# Designing a minibinder against a Rieske iron-sulfur subunit

The target is the Rieske iron-sulfur subunit of the cytochrome bc1 complex from Micrococcaceae.

Target sequence: MNEMTVGPPTRRVLLGTTLAVGSVATLAACGGGSKTDPLPSATGTPNDAGPVSALPVGGSASLSVGGHDYLFYRPDEATVLAYTSICTHQGCTVGVTKALFKCPCHGSEYSHSDGSVIQGPAPKPLTRYAAEIKDGKIVLYL

Starting binder: GAEEEFLETIELMKNNVRKLPDYSEEMIEEALRINVERYLPEFSEEERRRYYRKYRRELIRILRRKQ

Modelled complex:
């Protein structure tokens, strides 16, 4: 049974890749939206979330701003994606794992690329915030 | 692997116990039951109970120190 419980390529990571395709032409190099789209207008209040070194390229981190934790993903040098750490199921704190964001209370899992639910019971994506790198710091707009 | 994902989850549980007000033993037990079943389904029932008891003890210790 090992193969059936672990192997199904259809678990939430089935992704993307099935589309595959090279038709991911849109994401080819620049499609993702994460790189070519500037982060949303920074209409909120800027907050220092810490040095950019706390968030290596390709990595994720949970960083505290104003006494609350926020989740960050850095897909490339110029891009920082930011999210609430409040689980949309029952409000536990979502944390970082190597592959994704995870709420340990009931096992909800979220994509770090867009905050979407990979695995319930969470019913909705994580709320997103504008963030950017400025003068060697991560700036979070709330 | 599965065990590594489970251990990552345990660290997240510890953080929740430390940070969330009103965390309870019941919440610890529920989270462990769910995540043992989620990440260790290929382990024997005896092994899953052993993991459950070990980490319940650790998480309860953290809860009691916070209080």
């Amino acid at each position: 049974m090992n193969e059936m419980t672990v192997g199904p390529p259809t678990r939430r990571v089935l992704l993307g890749t099935t589309l595959a395709v090279g038709s991911v032409a849109t994401l080819a190099a620049c499609g993702g939206g994460s790189k070519t789209d500037p982060l949303p207008s920074a209409t909120g209040t800027p907050n220092d979330a810490g040095p950019v070194s706390a968030l290596p390229v390709g990595g994720s981190a949970s960083l505290s701003v104003g006494g609350h934790d926020y989740l960050f993903y850095r897909p490339d040098e110029a891009t920082v994606l930011a999210y609430t750490s409040i689980c949309t199921h029952q409000g536990c704190t979502v944390g970082v794992t190597k592959a994704l964001f995870k709420c340990p209370c009931h096992g909800s899992e979220y994509s770090h690329s867009d905050g979407s639910v990979i695995q319930g019971p969470a019913p909705k994506p994580l709320t997103r915030y504008a963030a950017e790198i400025k003068d060697g710091k991560i700036v979070l707009y709330l | 692997g599965a065990e590594e994902e489970f251990l990552e989850t345990i660290e997240l549980m510890k953080n929740n116990v430390r940070k969330l007000p009103d965390y309870s033993e019941e919440m610890i037990e529920e989270a462990l039951r769910i995540n043992v079943e989620r990440y260790l389904p290929e382990f024997s029932e005896e092994e899953r109970r052993r993991y459950y008891r070990k980490y319940r003890r650790e998480l309860i210790r953290i809860l009691r120190r916070k209080q």

All structures and binding changes here are computed predictions, not laboratory measurements.

## Trial 1: M13V/L20A/A31T/N35H

Problem: What does M13V/L20A/A31T/N35H, spanning two binder helices and their connecting loop, do to the starting design?

Solution: Predicted binding is sharply reduced. Originally, M13, L20 and A31 rest against target P104, C92 and C105, respectively, while N35 hydrogen-bonds to target K102 and the P104 backbone. The variant cannot be placed reliably, and no single swap can be blamed. The starting design remains the current lead.

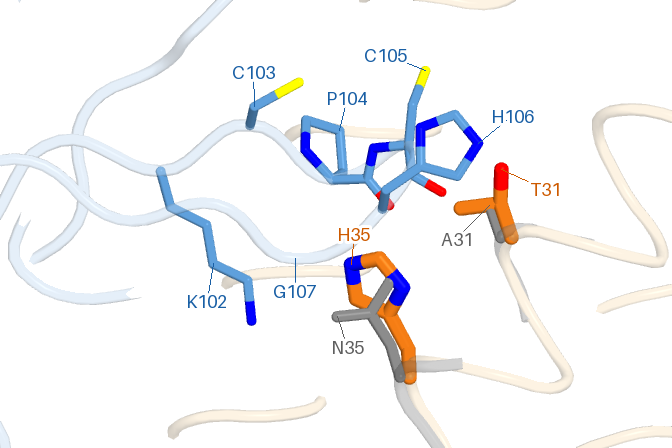
N35H and A31T near target K102, P104 and C105, overlaid on the earlier pose, with old side chains gray, new ones orange and target residues blue. Only one of the repeated predictions is pictured each time, with dashes for its possible hydrogen bonds; the text counts only contacts that most of the models share.

## Trial 2: I34Y

Problem: How does I34Y, an aromatic swap in helix 2, fare?

Solution: It brings a large predicted loss and is dropped. I34 lies against target H106, whereas the tyrosine variant has no dependable pose. The longer ring may not fit where a compact aliphatic side chain does.

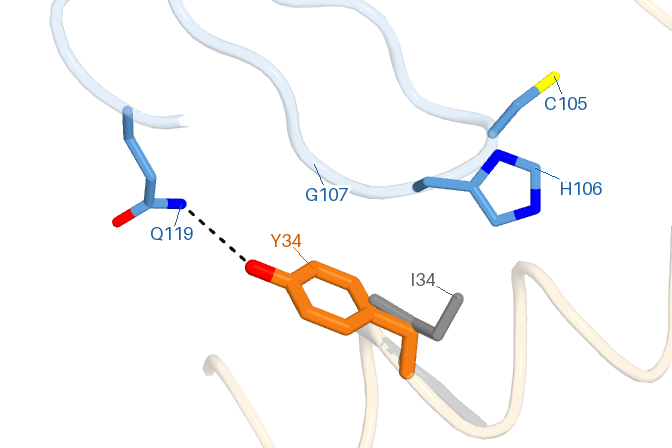
I34Y beside target C105, H106 and Q119.

## Trial 3: L20M/A31S/P41G/F43Y

Problem: What follows from L20M/A31S/P41G/F43Y, with position 31 in helix 2 and the others in loops?

Solution: Predicted binding is improved, making this the current lead. M20 keeps leucine's contact with target C92 and also reaches T93. S31 stays against target C105, and its hydroxyl allows a new hydrogen bond to that residue's backbone. Positions 41 and 43 make no lasting target contact before or after, and binder N35 loses its bond to target K102. The added contacts plausibly help, but no swap is tested alone.

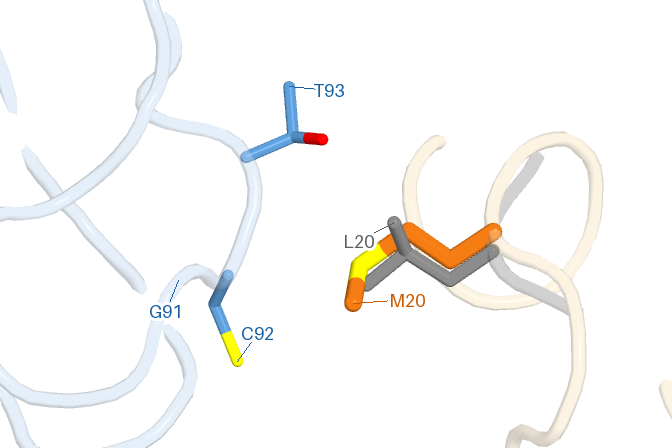
L20M beside target G91, C92 and T93.

## Trial 4: R38K

Problem: R38K keeps a positive charge in helix 2. What is its effect?

Solution: Predicted affinity is much lower, so R38 stays. Arginine hydrogen-bonds to the target G107 backbone and leans against G107 and Q119. Lysine instead forms a salt bridge with target E109, close to the like-charged K102. The binder shifts, and M20 loses target T93. Arginine's broad guanidinium group seems to matter more than charge alone.

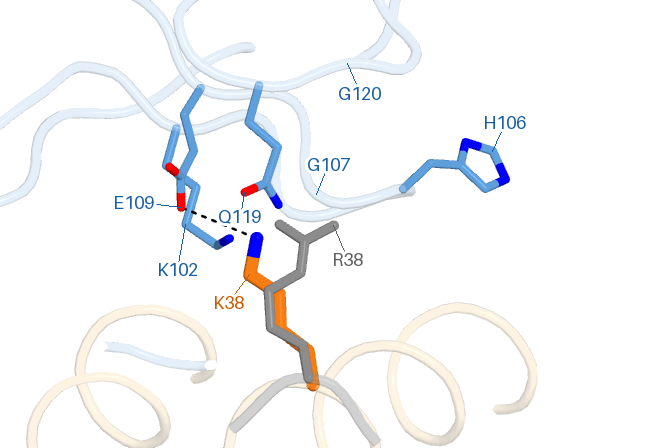
R38K among target K102, G107, E109 and Q119.

## Trial 5: E8F/L12Q/M20Y/R38Q

Problem: Where does E8F/L12Q/M20Y/R38Q, touching helix 1, the following loop and helix 2, take the design?

Solution: The set is predicted to be strongly deleterious and is discarded. In the current lead, E8 touches target T97 and hydrogen-bonds to the K98 backbone, while L12 nestles against target G95, K102 and P104. Phenylalanine cannot make that bond, and glutamine makes a nonpolar contact polar. The contacts of M20 and R38 are also at stake, and without a credible pose the causes cannot be separated.

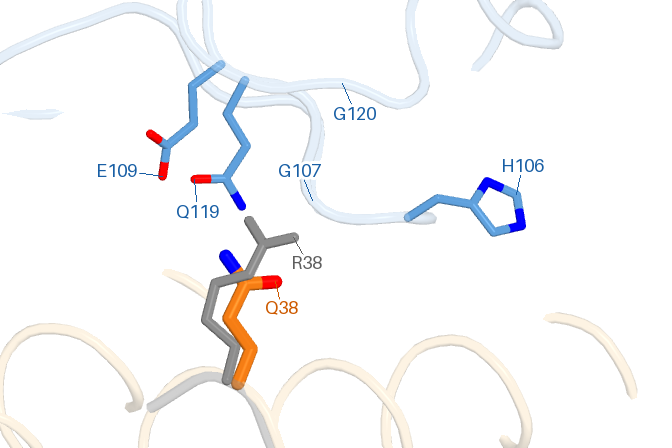
R38Q near target G107 and Q119, overlaid on the earlier pose.

## Trial 6: N35Q/R38Q

Problem: What happens when N35Q/R38Q puts two glutamines in helix 2?

Solution: A large predicted loss results, and neither swap is kept. N35 and R38 hydrogen-bond to the backbone of target P104 and G107, respectively. Glutamine is longer than one and shorter than the other, so it may miss either bond, though the variant's placement is too uncertain to tell.

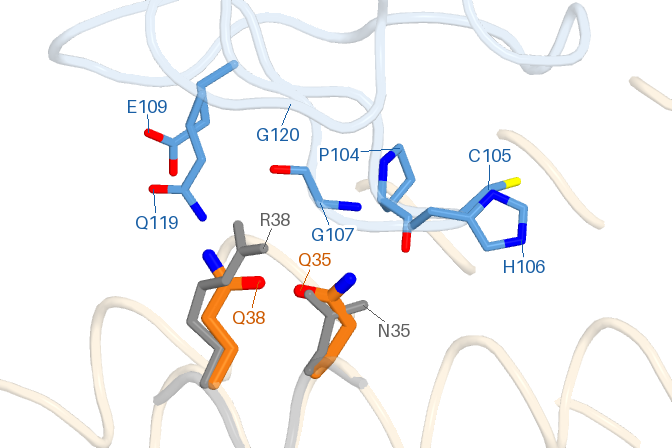
N35Q and R38Q near target P104, G107 and Q119, overlaid on the earlier pose.

## Trial 7: M13A/S31R

Problem: M13A/S31R shrinks a side chain in helix 1 and enlarges one in helix 2. What results?

Solution: Predicted binding falls steeply, and the current lead stands. M13 covers target P104, and S31 fits against target C105. Alanine may leave a gap, or arginine may crowd a tight spot. No reliable pose emerges to decide between them.

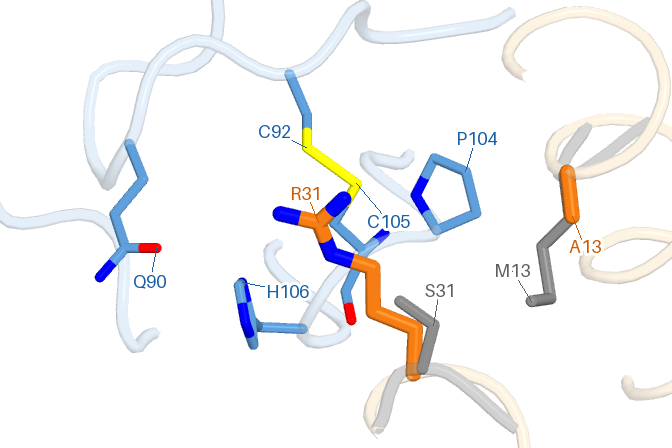
M13A and S31R near target P104 and C105, overlaid on the earlier pose.

## Trial 8: N16D

Problem: How does N16D, exchanging an amide for an acid in helix 1, fare?

Solution: Predicted affinity is far lower, so N16 is retained. It touches target T93 and hydrogen-bonds to its backbone, while the variant finds no convincing position. Aspartate has nearly the same shape but adds charge and cannot donate a side-chain hydrogen bond, which suggests that this site needs the amide.

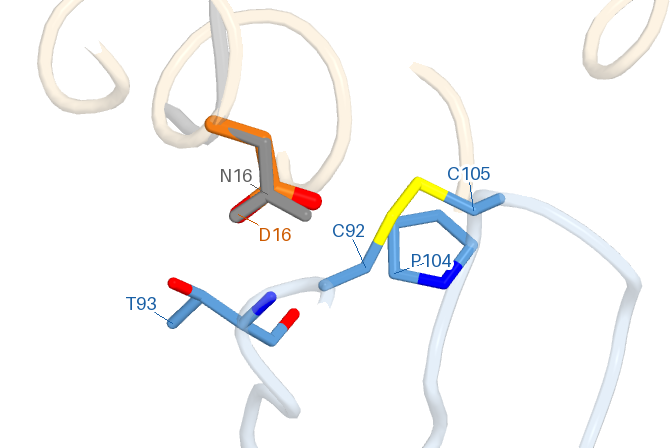
N16D near target T93 and P104, overlaid on the earlier pose.

## Trial 9: M20W/N35M

Problem: What do the larger side chains of M20W/N35M do in the connecting loop and helix 2?

Solution: The pair is predicted to be highly deleterious and is set aside. W20 still meets target C92 but loses T93. M35 lies against target H106 and G107, giving up asparagine's hydrogen bond to the P104 backbone. Nonpolar contact may be a poor substitute for that bond, although tryptophan could share the blame.

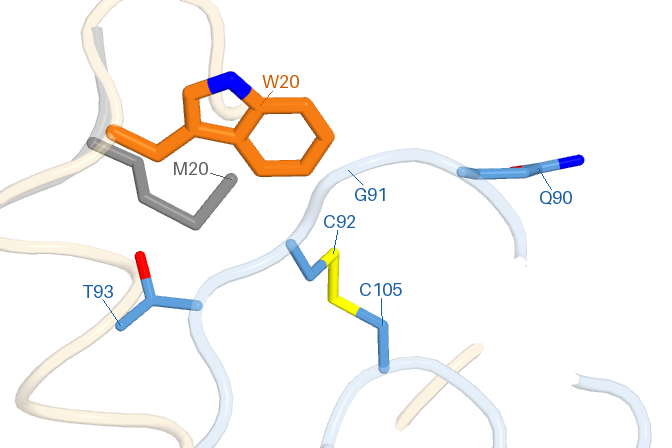
M20W beside target C92, T93 and C105.

## Trial 10: M13E/R38H

Problem: What comes of M13E/R38H, one swap in each interface helix?

Solution: Predicted binding is greatly reduced, and both swaps are dropped. Glutamate would bring charge to methionine's nonpolar contact with target P104, and histidine lacks arginine's reach toward target G107 and Q119. Both explanations are tentative, since the complex cannot be modelled with confidence.

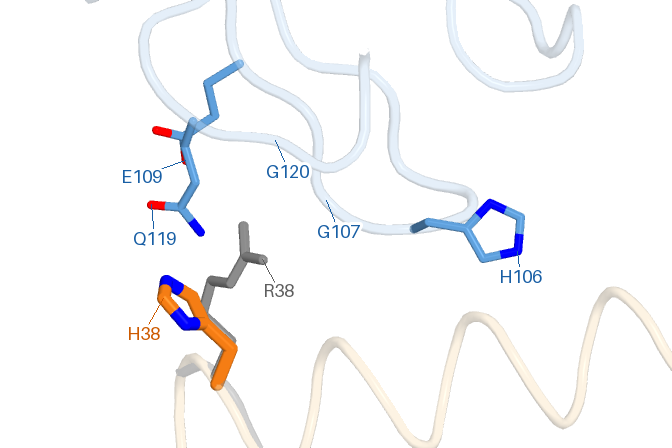
R38H near target G107 and Q119, overlaid on the earlier pose.

## Trial 11: D22N/S24T

Problem: How does D22N/S24T, in the loop between helices 1 and 2, affect the design?

Solution: It gives a predicted gain and becomes the current lead. Neither position holds a persistent contact with the target, before or after, so contacts do not explain the result. A change in loop shape or overall charge is possible.

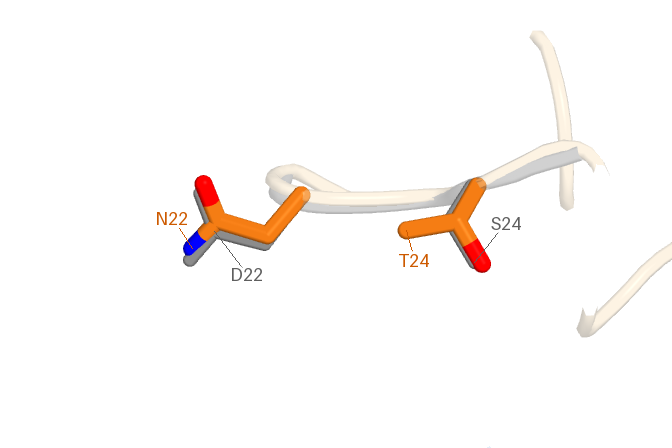
D22N and S24T, with no target residue close enough to draw.

## Trial 12: E30S/Y39R

Problem: E30S/Y39R removes an acid and adds a base in helix 2. With what effect?

Solution: The predicted loss is large, so the current lead is kept. E30 touches and hydrogen-bonds to target H106, whereas S30 makes no stable contact. Y39 lies against target K102 and hydrogen-bonds to it and E109. R39 forms a salt bridge with E109 but brings positive charge beside K102. Binder N35 regains its bond to K102, while M20 loses target T93. Repulsion, the lost H106 bond or both may be responsible.

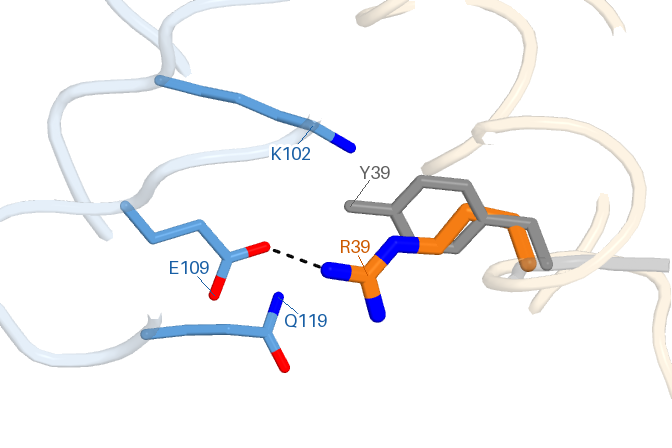
Y39R near target K102, E109 and Q119.

## Trial 13: E4Q/E8L/L12T/R38I

Problem: How does E4Q/E8L/L12T/R38I fare, with three swaps in helix 1 and one in helix 2?

Solution: Predicted affinity is much lower, and the set is abandoned. In the current lead, target K98 forms a salt bridge with binder E4 and a backbone hydrogen bond with binder E8. These swaps remove both acids, shorten L12 and take away R38's hydrogen-bonding group. With no trustworthy pose, their individual costs are unknown.

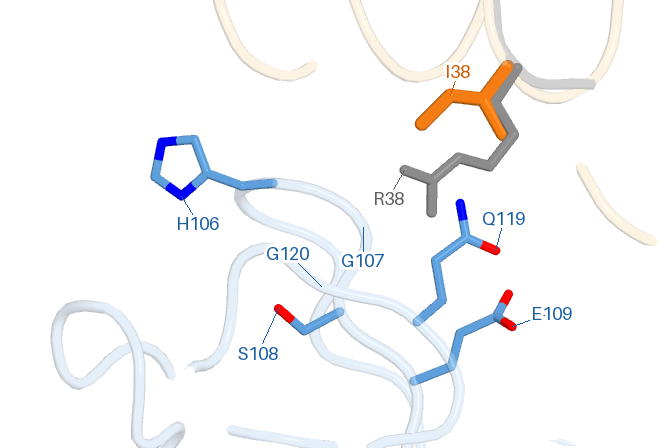
R38I near target G107 and Q119, overlaid on the earlier pose.

## Trial 14: L12F/N16F/M20N/R38V

Problem: What does L12F/N16F/M20N/R38V, which adds two aromatic rings to helix 1, do?

Solution: Predicted binding is severely reduced, and nothing is carried forward. Phenylalanine may crowd L12's site at target G95, K102 and P104. F16 and V38 cannot reproduce the side-chain bonds to target T93 and G107, and N20 offers target C92 less nonpolar surface. The variant's placement is unresolved, so these remain inferences.

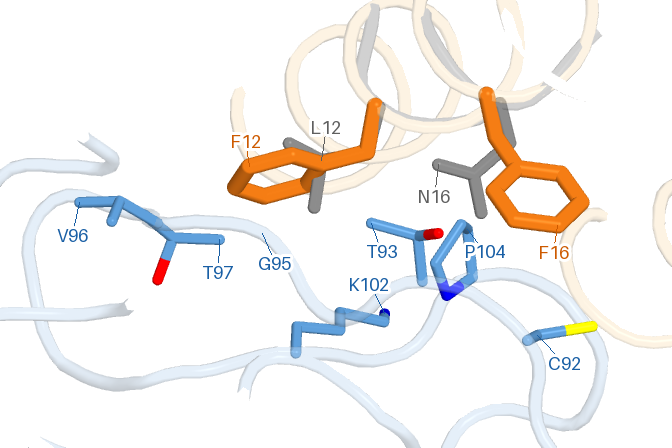
L12F and N16F near target T93, G95 and P104, overlaid on the earlier pose.

## Trial 15: Y39D

Problem: What happens when Y39D puts a short acid at the end of helix 2?

Solution: The swap is predicted to be beneficial and joins the current lead. Tyrosine's hydrogen bonds to target K102 and E109 give way to a salt bridge with K102, despite the nearby negative charge of E109. Binder N35 regains its bond to K102, and binder R38 adds bonds to the backbone of target H106 and G120. Pairing with K102 appears more useful than pairing with E109, as R39 does in trial 12, and the smaller side chain may let its neighbours settle.

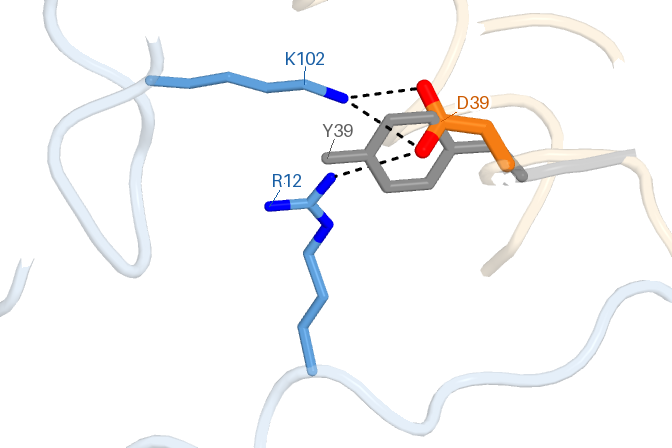
Y39D with target R12 and K102, the old binder overlaid on the new pose.

## Trial 16: L12F/N16D/E30G/D39F

Problem: How does L12F/N16D/E30G/D39F, two swaps in each interface helix, fare?

Solution: It produces a large predicted loss and is not kept. The binder adopts a different pose. F12 leaves target G95, K102 and P104 for V65, G66, H68, Y70 and L142, and D16 bonds to target H68 and Y129 instead of T93. G30 abandons target H106 and only grazes Q90 and G91, while F39 trades the K102 salt bridge for contact with target G67. The new contacts apparently cannot replace the old network.

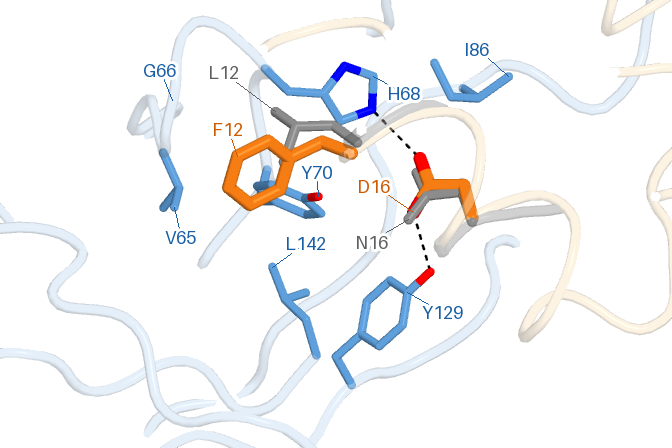
L12F and N16D near target H68, Y70 and Y129, the old binder overlaid on the new pose.

## What this target wants from a binder

The best design comes from trial 15 and carries L20M/D22N/S24T/A31S/Y39D/P41G/F43Y. Its interface is modelled with confidence, and its predicted binding is much improved over the start.

Final binder: GAEEEFLETIELMKNNVRKMPNYTEEMIEESLRINVERDLGEYSEEERRRYYRKYRRELIRILRRKQ

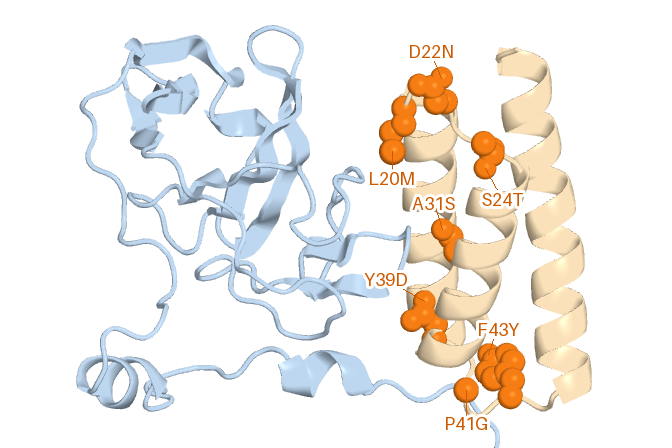
The final complex, with the target pale blue, the binder pale orange and side chains that differ from the start as orange spheres.

The predictions favor nonpolar contacts surrounded by closely fitted hydrogen bonds, many to the target's backbone. On the helix 1 side, binder L12 and M13 cover target P104, and the flexible M20 meets target C92. Binder E8, T9 and N16 bond to target K98, K102 and T93, respectively, and binder K19 pairs with target D69.

In helix 2, the predictions favor a small hydroxyl at 31 for target C105, glutamate at 30 and a compact aliphatic residue at 34 for target H106, and asparagine at 35 for target K102 and P104. Position 38 calls for arginine, bonding to the backbone of target H106, G107 and G120, and position 39 for a short acid facing target K102.

Single swaps argue most clearly against aspartate at binder position 16, tyrosine at 34 and lysine at 38. Combined swaps caution, less directly, against shrinking the nonpolar contacts, adding bulk at 12, 20 or 31, and placing positive charge beside target K102.